Side-chain swaps in a minibinder against a Patescibacteria SET protein

An arginine on a helix of the target, nuclear protein SET from the Patescibacteria group, marks the site where a 76-residue minibinder is modelled. Other basic residues and a hydrophobic patch lie nearby. Nothing here is measured: all structures and effects on binding are computed predictions.

Target sequence: MKKIYIGKSRIDGKGIFAGEFIPKGKLIQYISGTKVKKLPKTKEDSLSIPTWFGLGRSYWMDPGNGSFRYLNHSCDPSAAVSGTKSLVALRDIPQNEEITFDYSMTDADPLWEMACSCKAKNCRGTIHSIQFVSPDIFKKHMPHVPRYFQRLYLRTYVSGKVKSKNHAG

Starting binder sequence: MSETRKKVLELAKIFLEKAEKTNDPEEKEKKLTVYKYLTDYDEDDEEEEEEDAKIAINFLFPPEYYKDLINKVLFN

Co-folded model of the target and the binder:
């Protein structure tokens, strides 16, 4: 596994940084935390969920007081979550560069949204769950999206090409 | 192992072999992505596995490009 450290982020608060050069495609670390079951049913439910890593429809990984609570979002991320908990480099990451991932890739709550301050040129401004991610963005992440979220996206994508009367509004 | 899972893994192996014979890096990566997607398994994925495989391939490649292969291996 690669060396990482916590430092002051240019994005928000603290961040996780590469402690050494990390080549594209390499495993950085295994994300650790406590598995939590919660299915948000209202906007208030979604707001009450901390920034957790989605594991499926109603399961989450809560990093608690562990270092991964500081893994920041970027709309131009350097890393992605592969499998269930493998943090992998999407590109070469120089030593001392902040490691970021796209929070949308591990979120399936259609009521969730978050104002984004990543300052990337391609910043989406407000980010939403994976169902609302553009095909071009999703394609750049494959296969480094957890299995549940890849299947959810692809099924939504097929449905989204045919306007559904159930999606009025 | 279910018969559906066996067919999906057969298709995955075909894409790995195609990737090994592919020189263009972008095309090679798309074939490897199909392989990795099809070989990843979650017990909650039992339903619609053939259709999910078809959707993933058609997302990464032009529509209908692998239609005959998909039908032969998954829907024969």
């Amino acid at each position: 596994m690669k060396k990482i450290y916590i430092g002051k982020s240019r994005i928000d608060g603290k961040g996780i940084f590469a402690g050494e050069f990390i080549p594209k495609g390499k495993l950085i670390q295994y994300i650790s935390g406590t598995k939590v079951k919660k299915l948000p049913k209202t906007k208030e439910d979604s707001l009450s969920i901390p920034t957790w890593f989605g594991l499926g429809r109603s399961y989450w990984m809560d990093p608690g007081n562990g270092s991964f609570r500081y893994l920041n979002h970027s709309c131009d991320p350097s890393a992605a979550v592969s499998g269930t908990k493998s943090l992998v480099a999407l590109r070469d990451i120089p030593q001392n560069e902040e490691i970021t991932f796209d929070y949308s890739m591990t979120d399936a709550d259609p009521l969730w949204e978050m104002a984004c301050s990543c300052k990337a040129k391609n910043c989406r401004g407000t980010i939403h769950s994976i169902q609302f991610v553009s095909p071009d963005i999703f394609k750049k992440h494959m296969p480094h999206v957890p299995r549940y979220f890849q299947r959810l996206y692809l099924r939504t994508y097929v449905s989204g090409k045919v306007k559904s009367k159930n999606h009025a509004g | 192992m279910s018969e559906t899972r066996k067919k999906v893994l057969e298709l995955a192996k075909i894409f790995l072999e195609k990737a090994e014979k592919t020189n263009d890096p972008e095309e090679k990566e798309k074939k490897l992505t199909v392989y990795k997607y099809l070989t990843d398994y979650d017990e909650d994925d039992e339903e619609e596995e053939e259709e999910d495989a078809k959707i993933a391939i058609n997302f990464l490649f032009p529509p209908e490009y692998y239609k005959d292969l998909i039908n032969k291996v998954l829907f024969n």

The arginine is target R147. Together with target R151 and R155, it faces the binder's acidic loop and the start of helix 3, while binder helices 2 and 3 cover the patch around target M142 and L154. Each candidate is built on the current lead, initially the starting design, and compared with it. Swaps are always in the binder, and the residues they touch belong to the target.

The first candidate combines E29->F in helix 2 with A56->L and L60->G in helix 3. E29 has no steady contact, A56 grazes L154, and L60 rests against K139 and M142. The predicted verdict is sharply reduced binding, and the model cannot place the binder reliably. Glycine removes a hydrophobic contact and may loosen the helix, though either added bulky residue could also contribute.

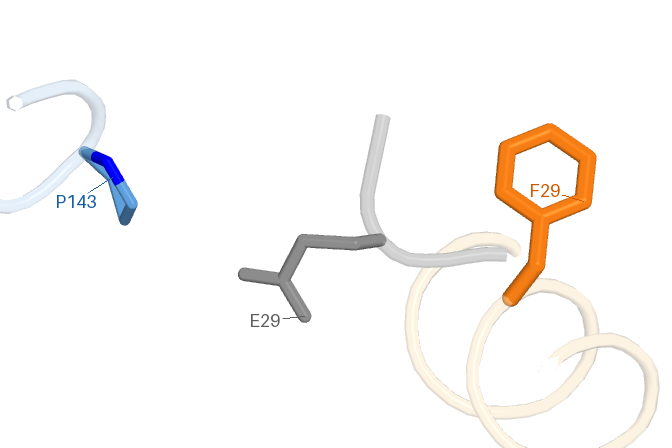
E29->F near target P143, with the variant laid onto the earlier pose; in close-ups the old side chain is gray, the new one orange and target residues blue. Only one of the repeated predictions is pictured each time, with dashes for its possible hydrogen bonds; the text follows the consensus of the predictions, so the two can differ.

The next candidate pairs E29->V with F59->Y. E29 makes no lasting contact, whereas F59, in helix 3, sits among P135, F138, K139, M142, Y153, L154 and Y157. These swaps render the modelled binder far less sticky, and no dependable pose emerges. A hydroxyl may be costly in this largely nonpolar pocket, but valine also suits helices poorly, and the effects cannot be separated.

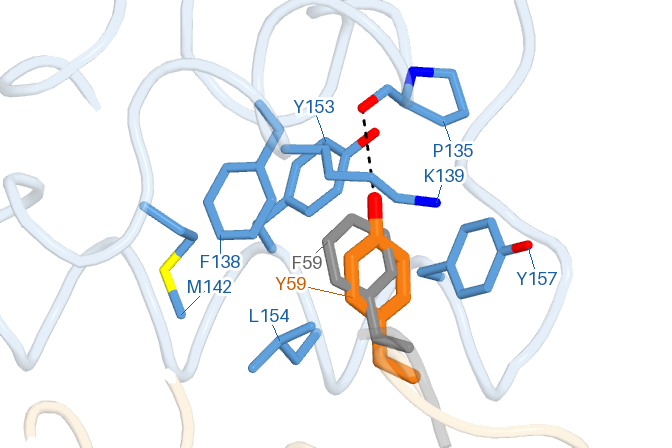
F59->Y with target P135, F138, K139, M142, Y153, L154 and Y157.

K31->A in helix 2 comes with D44->E and E48->V in the loop. Of the old residues, only E48 reaches the target, brushing R155. By the model's reckoning, this variant is a stronger binder, and it becomes the current lead. V48 packs against R147, while A31 and E44 form no steady contacts. Binder D42 now leans on T84 and the backbone of binder E46 hydrogen-bonds to R147, although binder D45 stops packing on R151. Valine plausibly covers the arginine's aliphatic stem, but the gain belongs to the swaps as a group.

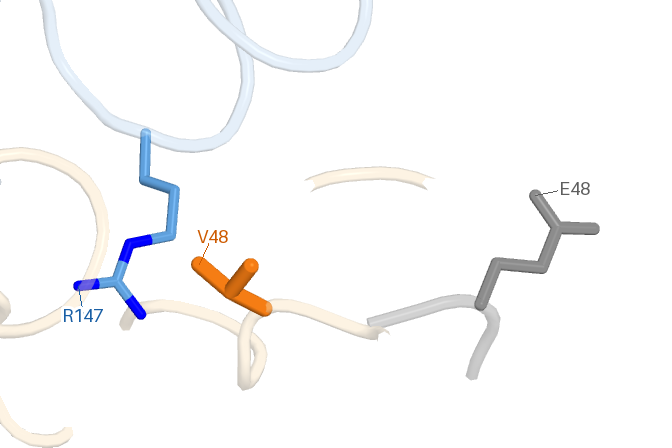
E48->V beside target R147, with the old binder laid onto the new pose.

Y37->F and L38->Y in helix 2 are tested with D42->E in the loop. Y37 lies against R147, Q150 and L154, L38 has no regular partner, and D42 packs on and hydrogen-bonds to T84. Predicted binding is steeply down, with no trustworthy placement. The missing hydroxyl at 37, extra bulk at 38 or longer acid at 42 could each disturb the region where helix meets loop.

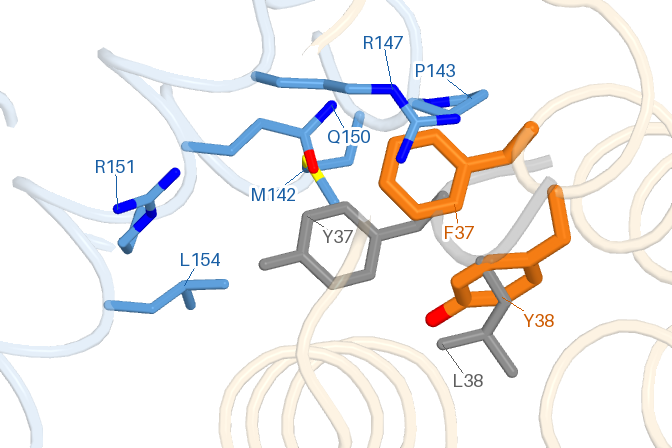
Y37->F and L38->Y with target M142, P143, R147, Q150, R151 and L154.

Another candidate joins the loop swaps D40->E and E49->D to F59->Y. The backbone of D40 hydrogen-bonds to R147, E49 forms a salt bridge with R155, and F59 fills its pocket. The model classifies the combination as affinity-reducing. E40 keeps the backbone bond, but the shorter D49 loses the bridge. Y59 hydrogen-bonds to the backbone of P135 and retains F138, K139, L154 and Y157, but no longer packs on M142 or Y153. Binder T33, K36 and D42 also lose their packing on M142, P143 and T84, respectively. Tyrosine can therefore fit, though perhaps by shifting the binder.

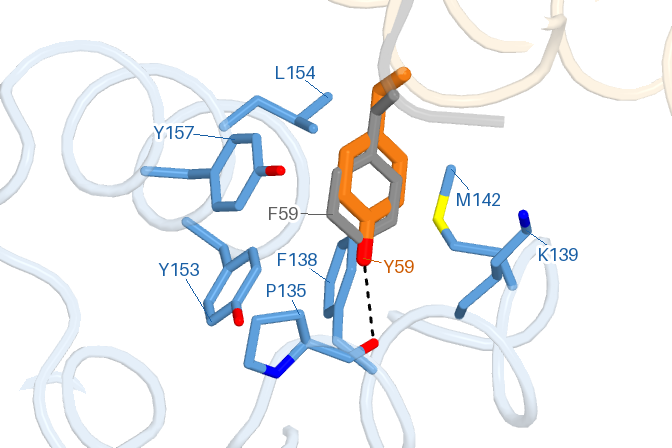
F59->Y among target P135, F138, K139, M142, Y153, L154 and Y157.

D45->V in the loop accompanies D52->I and L60->D in helix 3. D45 packs on R147, D52 forms salt bridges with R151 and R155, and L60 covers M142. Per the model, these swaps probably lower affinity greatly, and the pose becomes uncertain. The chemistry looks inverted, with acids removed beside arginines and a charge placed against methionine.

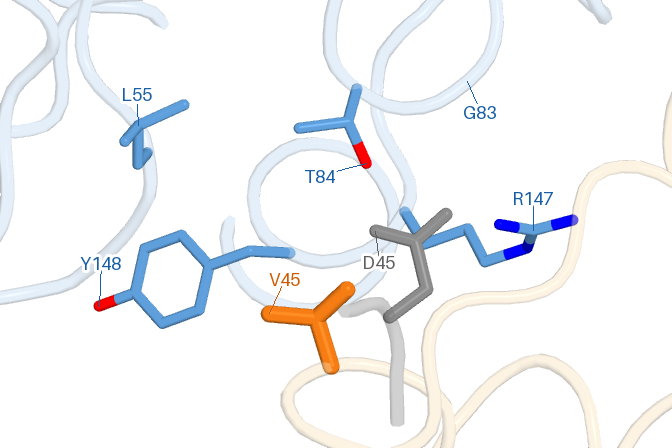
D45->V with target L55, G83, T84, R147 and Y148.

F59->N is made alone, replacing the ring seated between M142, L154, Y157 and their neighbours. The computed verdict is much weaker binding, with no reliable pose. Here the loss can be assigned to a single position. A small polar amide probably cannot fill the pocket or bury its nonpolar surface as phenylalanine does.

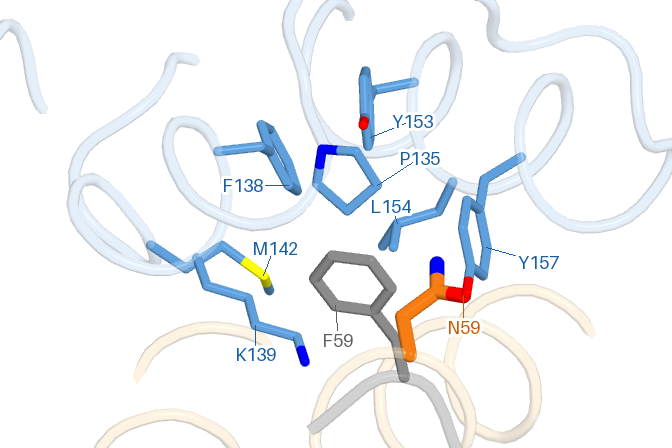
F59->N laid onto the earlier pose, with target P135, F138, K139, M142, Y153, L154 and Y157.

L38->V is paired with D40->G. L38 has no steady contact, and D40 bonds to R147 through its backbone. The pair makes the binder far less sticky in the prediction. V38 and G40 only skim R147, so the backbone bond is gone. Binder Y41 gains packing on S82, while binder D42 loses it on T84. Glycine has the backbone atoms needed for the bond, so its flexibility, or valine's effect on the helix, may let the loop drift.

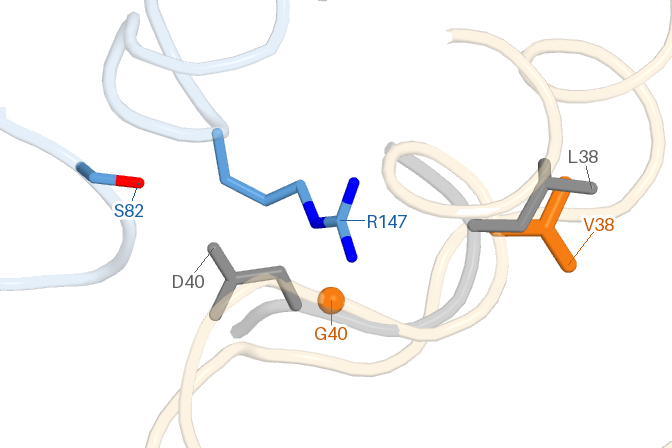
L38->V and D40->G with target S82 and R147.

Y37->L and I55->F alter helices 2 and 3 together. Y37 contacts R147, Q150 and L154, and I55 contacts L154 and V158. The model rates this variant far weaker than the current lead and finds no convincing placement. Both new residues are hydrophobic, which suggests that shape matters around target L154: leucine lacks the broad ring, and phenylalanine may crowd the space isoleucine fills.

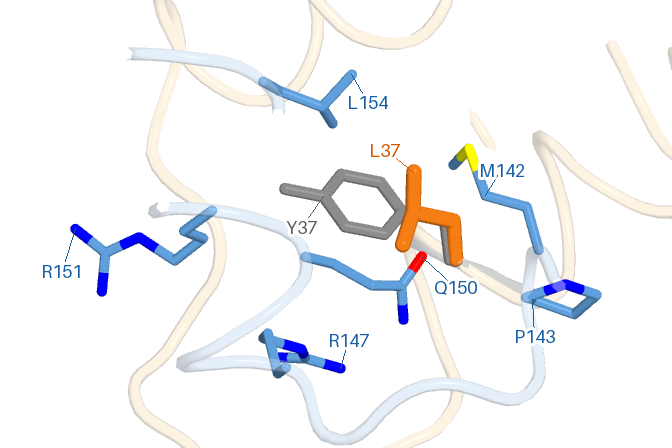
Y37->L laid onto the earlier pose, with target M142, P143, R147, Q150, R151 and L154.

E29->K is combined with the loop swap E46->D. E29 has no stable partner, while E46 makes a backbone hydrogen bond to R147 and a salt bridge with R151. The model's call is that binding is up, and both swaps enter the current lead. K29 makes no steady contact. D46 trades the salt bridge for a backbone bond to R151 and keeps the one to R147. Binder D45 gains a hydrogen bond to the backbone of Y148, and binder D42 stops packing on T84. The shorter acid may seat the loop better, although a contribution from K29 cannot be excluded.

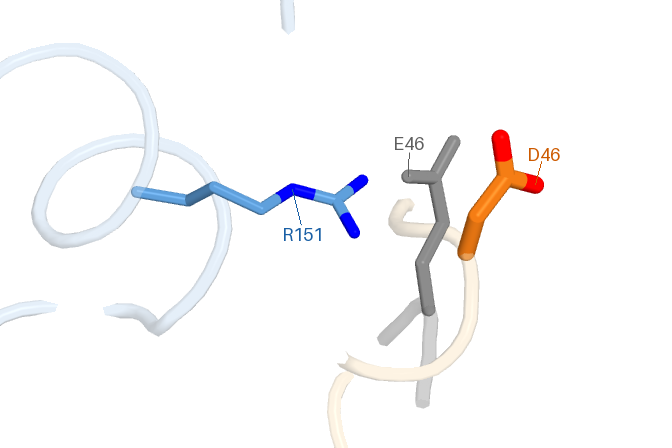
E46->D beside target R151.

Y37->A comes with E44->L. In the current lead, Y37 spans R147, Q150, R151 and L154, and E44 forms a salt bridge with K35 and packs on L55. The predicted class is strongly affinity-reducing, and the binder has no settled pose. Alanine presumably leaves a gap in the middle of the interface, while leucine cannot pair with the lysine's charge.

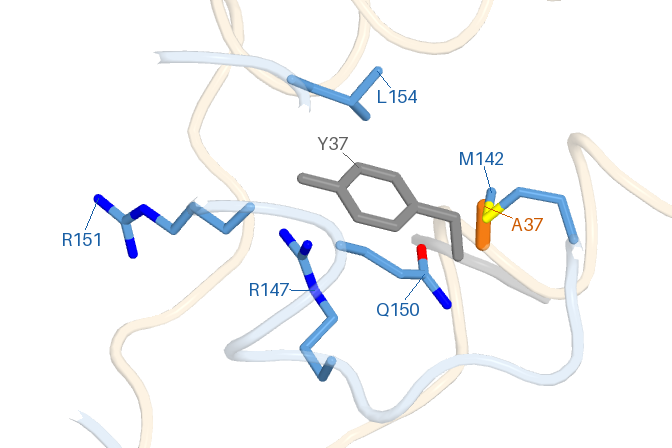
Y37->A with target M142, R147, Q150, R151 and L154.

E47->R in the loop is tested with D52->P. E47 lightly touches R147 and R151, and D52 bridges to R151 and R155. According to the model, affinity probably falls a long way, and no credible pose remains. Arginine would bring positive charge to an already positive surface, while proline removes the bridges and may distort helix 3.

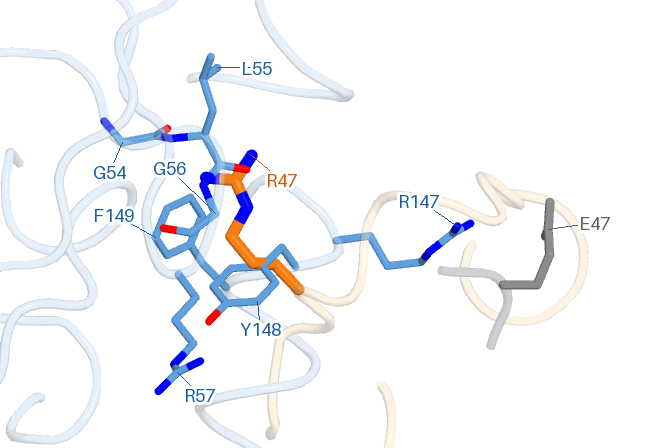
E47->R laid onto the earlier pose, with target G54, L55, G56, R57, R147, Y148 and F149.

T33->S is a lone swap in helix 2, where threonine packs on M142 and P143. The verdict is improved predicted binding, and serine is carried into the current lead. S33 keeps only the M142 contact, and binder K29 now hydrogen-bonds to the backbone of K140. Binder D42 and D45 lose their hydrogen bonds to T84 and the Y148 backbone, respectively. Removing the methyl group may let the helix settle so that the lysine reaches its partner, though the contacts alone do not establish why the exchange is favorable.

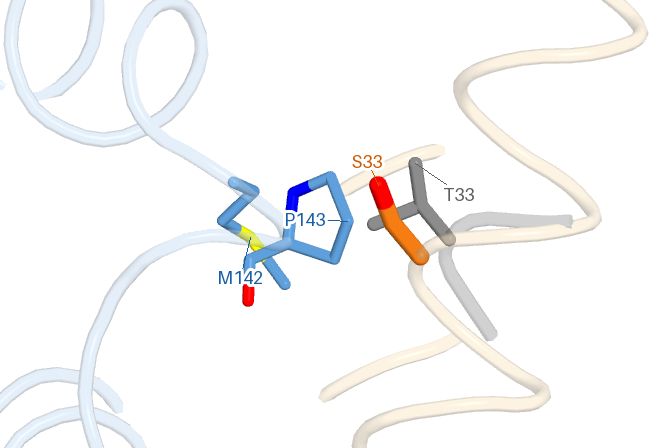
T33->S with target M142 and P143.

Y41->W and D45->M in the loop are joined by I55->P. Y41 grazes T84, D45 bridges to R147 and R151 and packs on Y148, and I55 sits against L154 and V158. The modelled binder becomes much less sticky and cannot be positioned with confidence. Methionine gives up the charge pairing and proline probably disrupts helix 3, leaving the effect of tryptophan unknown.

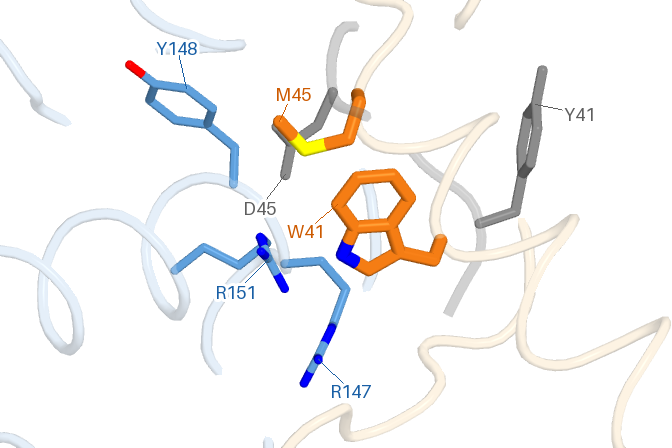
Y41->W and D45->M with target R147, Y148 and R151.

Y37->F returns, this time with L38->F. Y37 packs on R147, Q150, R151 and L154, and L38 just reaches R147. By the model's estimate, the variant binds far more weakly than the current lead. Both phenylalanines nevertheless keep their predecessors' contacts. The losses lie elsewhere: binder K29 and D42 no longer bond to the backbones of K140 and Y148, and binder D45 leaves Y148. Local contacts do not explain the drop; the missing hydroxyl or the bulk at 38 may shift the helix and loop.

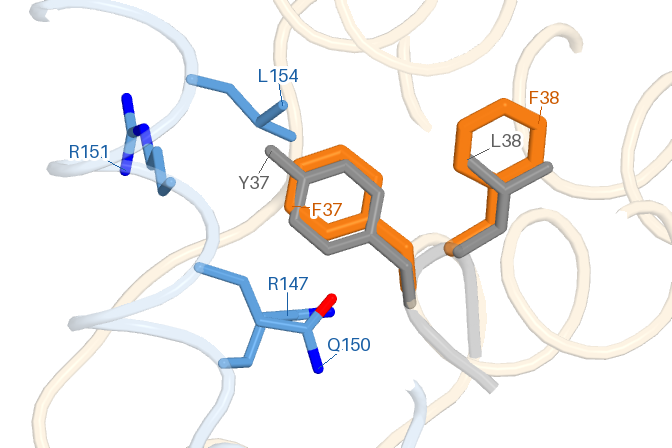
Y37->F and L38->F with target R147, Q150, R151 and L154.

S33->N and K36->R in helix 2 are combined with L60->E. S33 and L60 both touch M142, and K36 lies against P143. The computed call is that binding is far down, with no reliable placement. Larger residues at 33 and 36 may crowd this edge of the site, and glutamate is probably a poor cover for methionine.

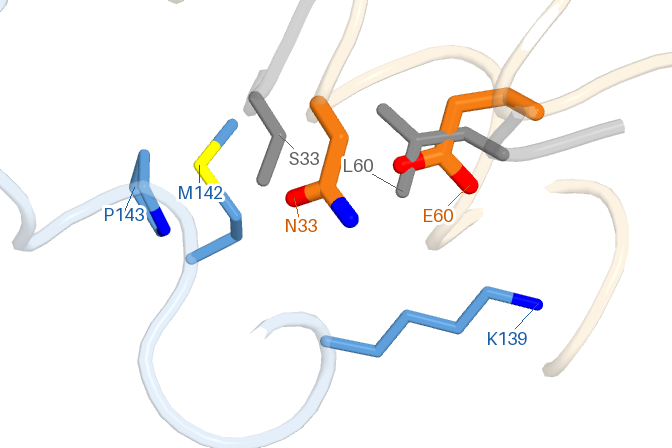
S33->N and L60->E with target K139, M142 and P143.

The best design overall is the lead formed by T33->S, which also carries E29->K, K31->A, D44->E, E46->D and E48->V. Its interface is modelled with confidence, and its predicted binding is far better than that of the starting design.

Final binder sequence: MSETRKKVLELAKIFLEKAEKTNDPEEKKKALSVYKYLTDYDEEDDEVEEEDAKIAINFLFPPEYYKDLINKVLFN

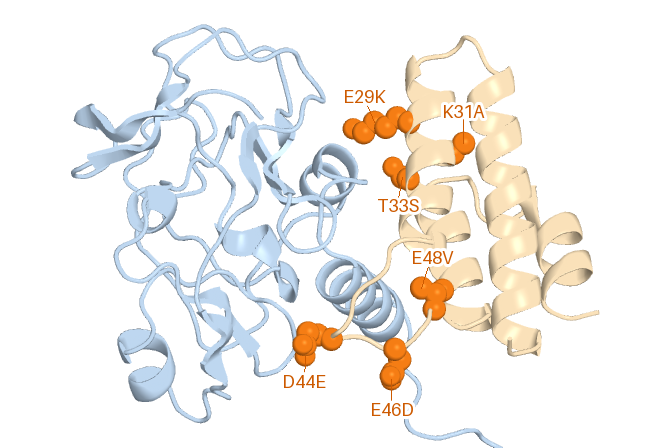
The whole final complex, with the target pale blue, the binder pale orange and side chains that differ from the start as orange spheres.

For the hydrophobic part of this target, the predictions favor phenylalanine at binder position 59, tyrosine at 37 across R147, Q150, R151 and L154, isoleucine at 55 against L154 and V158, and leucine at 60 against M142. Along helix 2, they prefer serine to threonine at 33, accompanied by K29 reaching the backbone of target K140 and K36 resting on target P143.

For the basic part, they favor acids at binder positions 45 and 52 to pair with target R147, R151 and R155, and at 44 to pair with target K35. The loop should offer backbone hydrogen bonds to R147 and R151 from positions 40, 46 and 47, with valine at 48 against R147. The predictions argue against polar replacements at 59, charge or glycine at 60, replacing Y37 or L38, glycine at 40, proline in helix 3, and removing or reversing the charges that face the arginines. Only the effects of F59->N and T33->S are isolated; the other preferences are inferred from contacts and grouped swaps.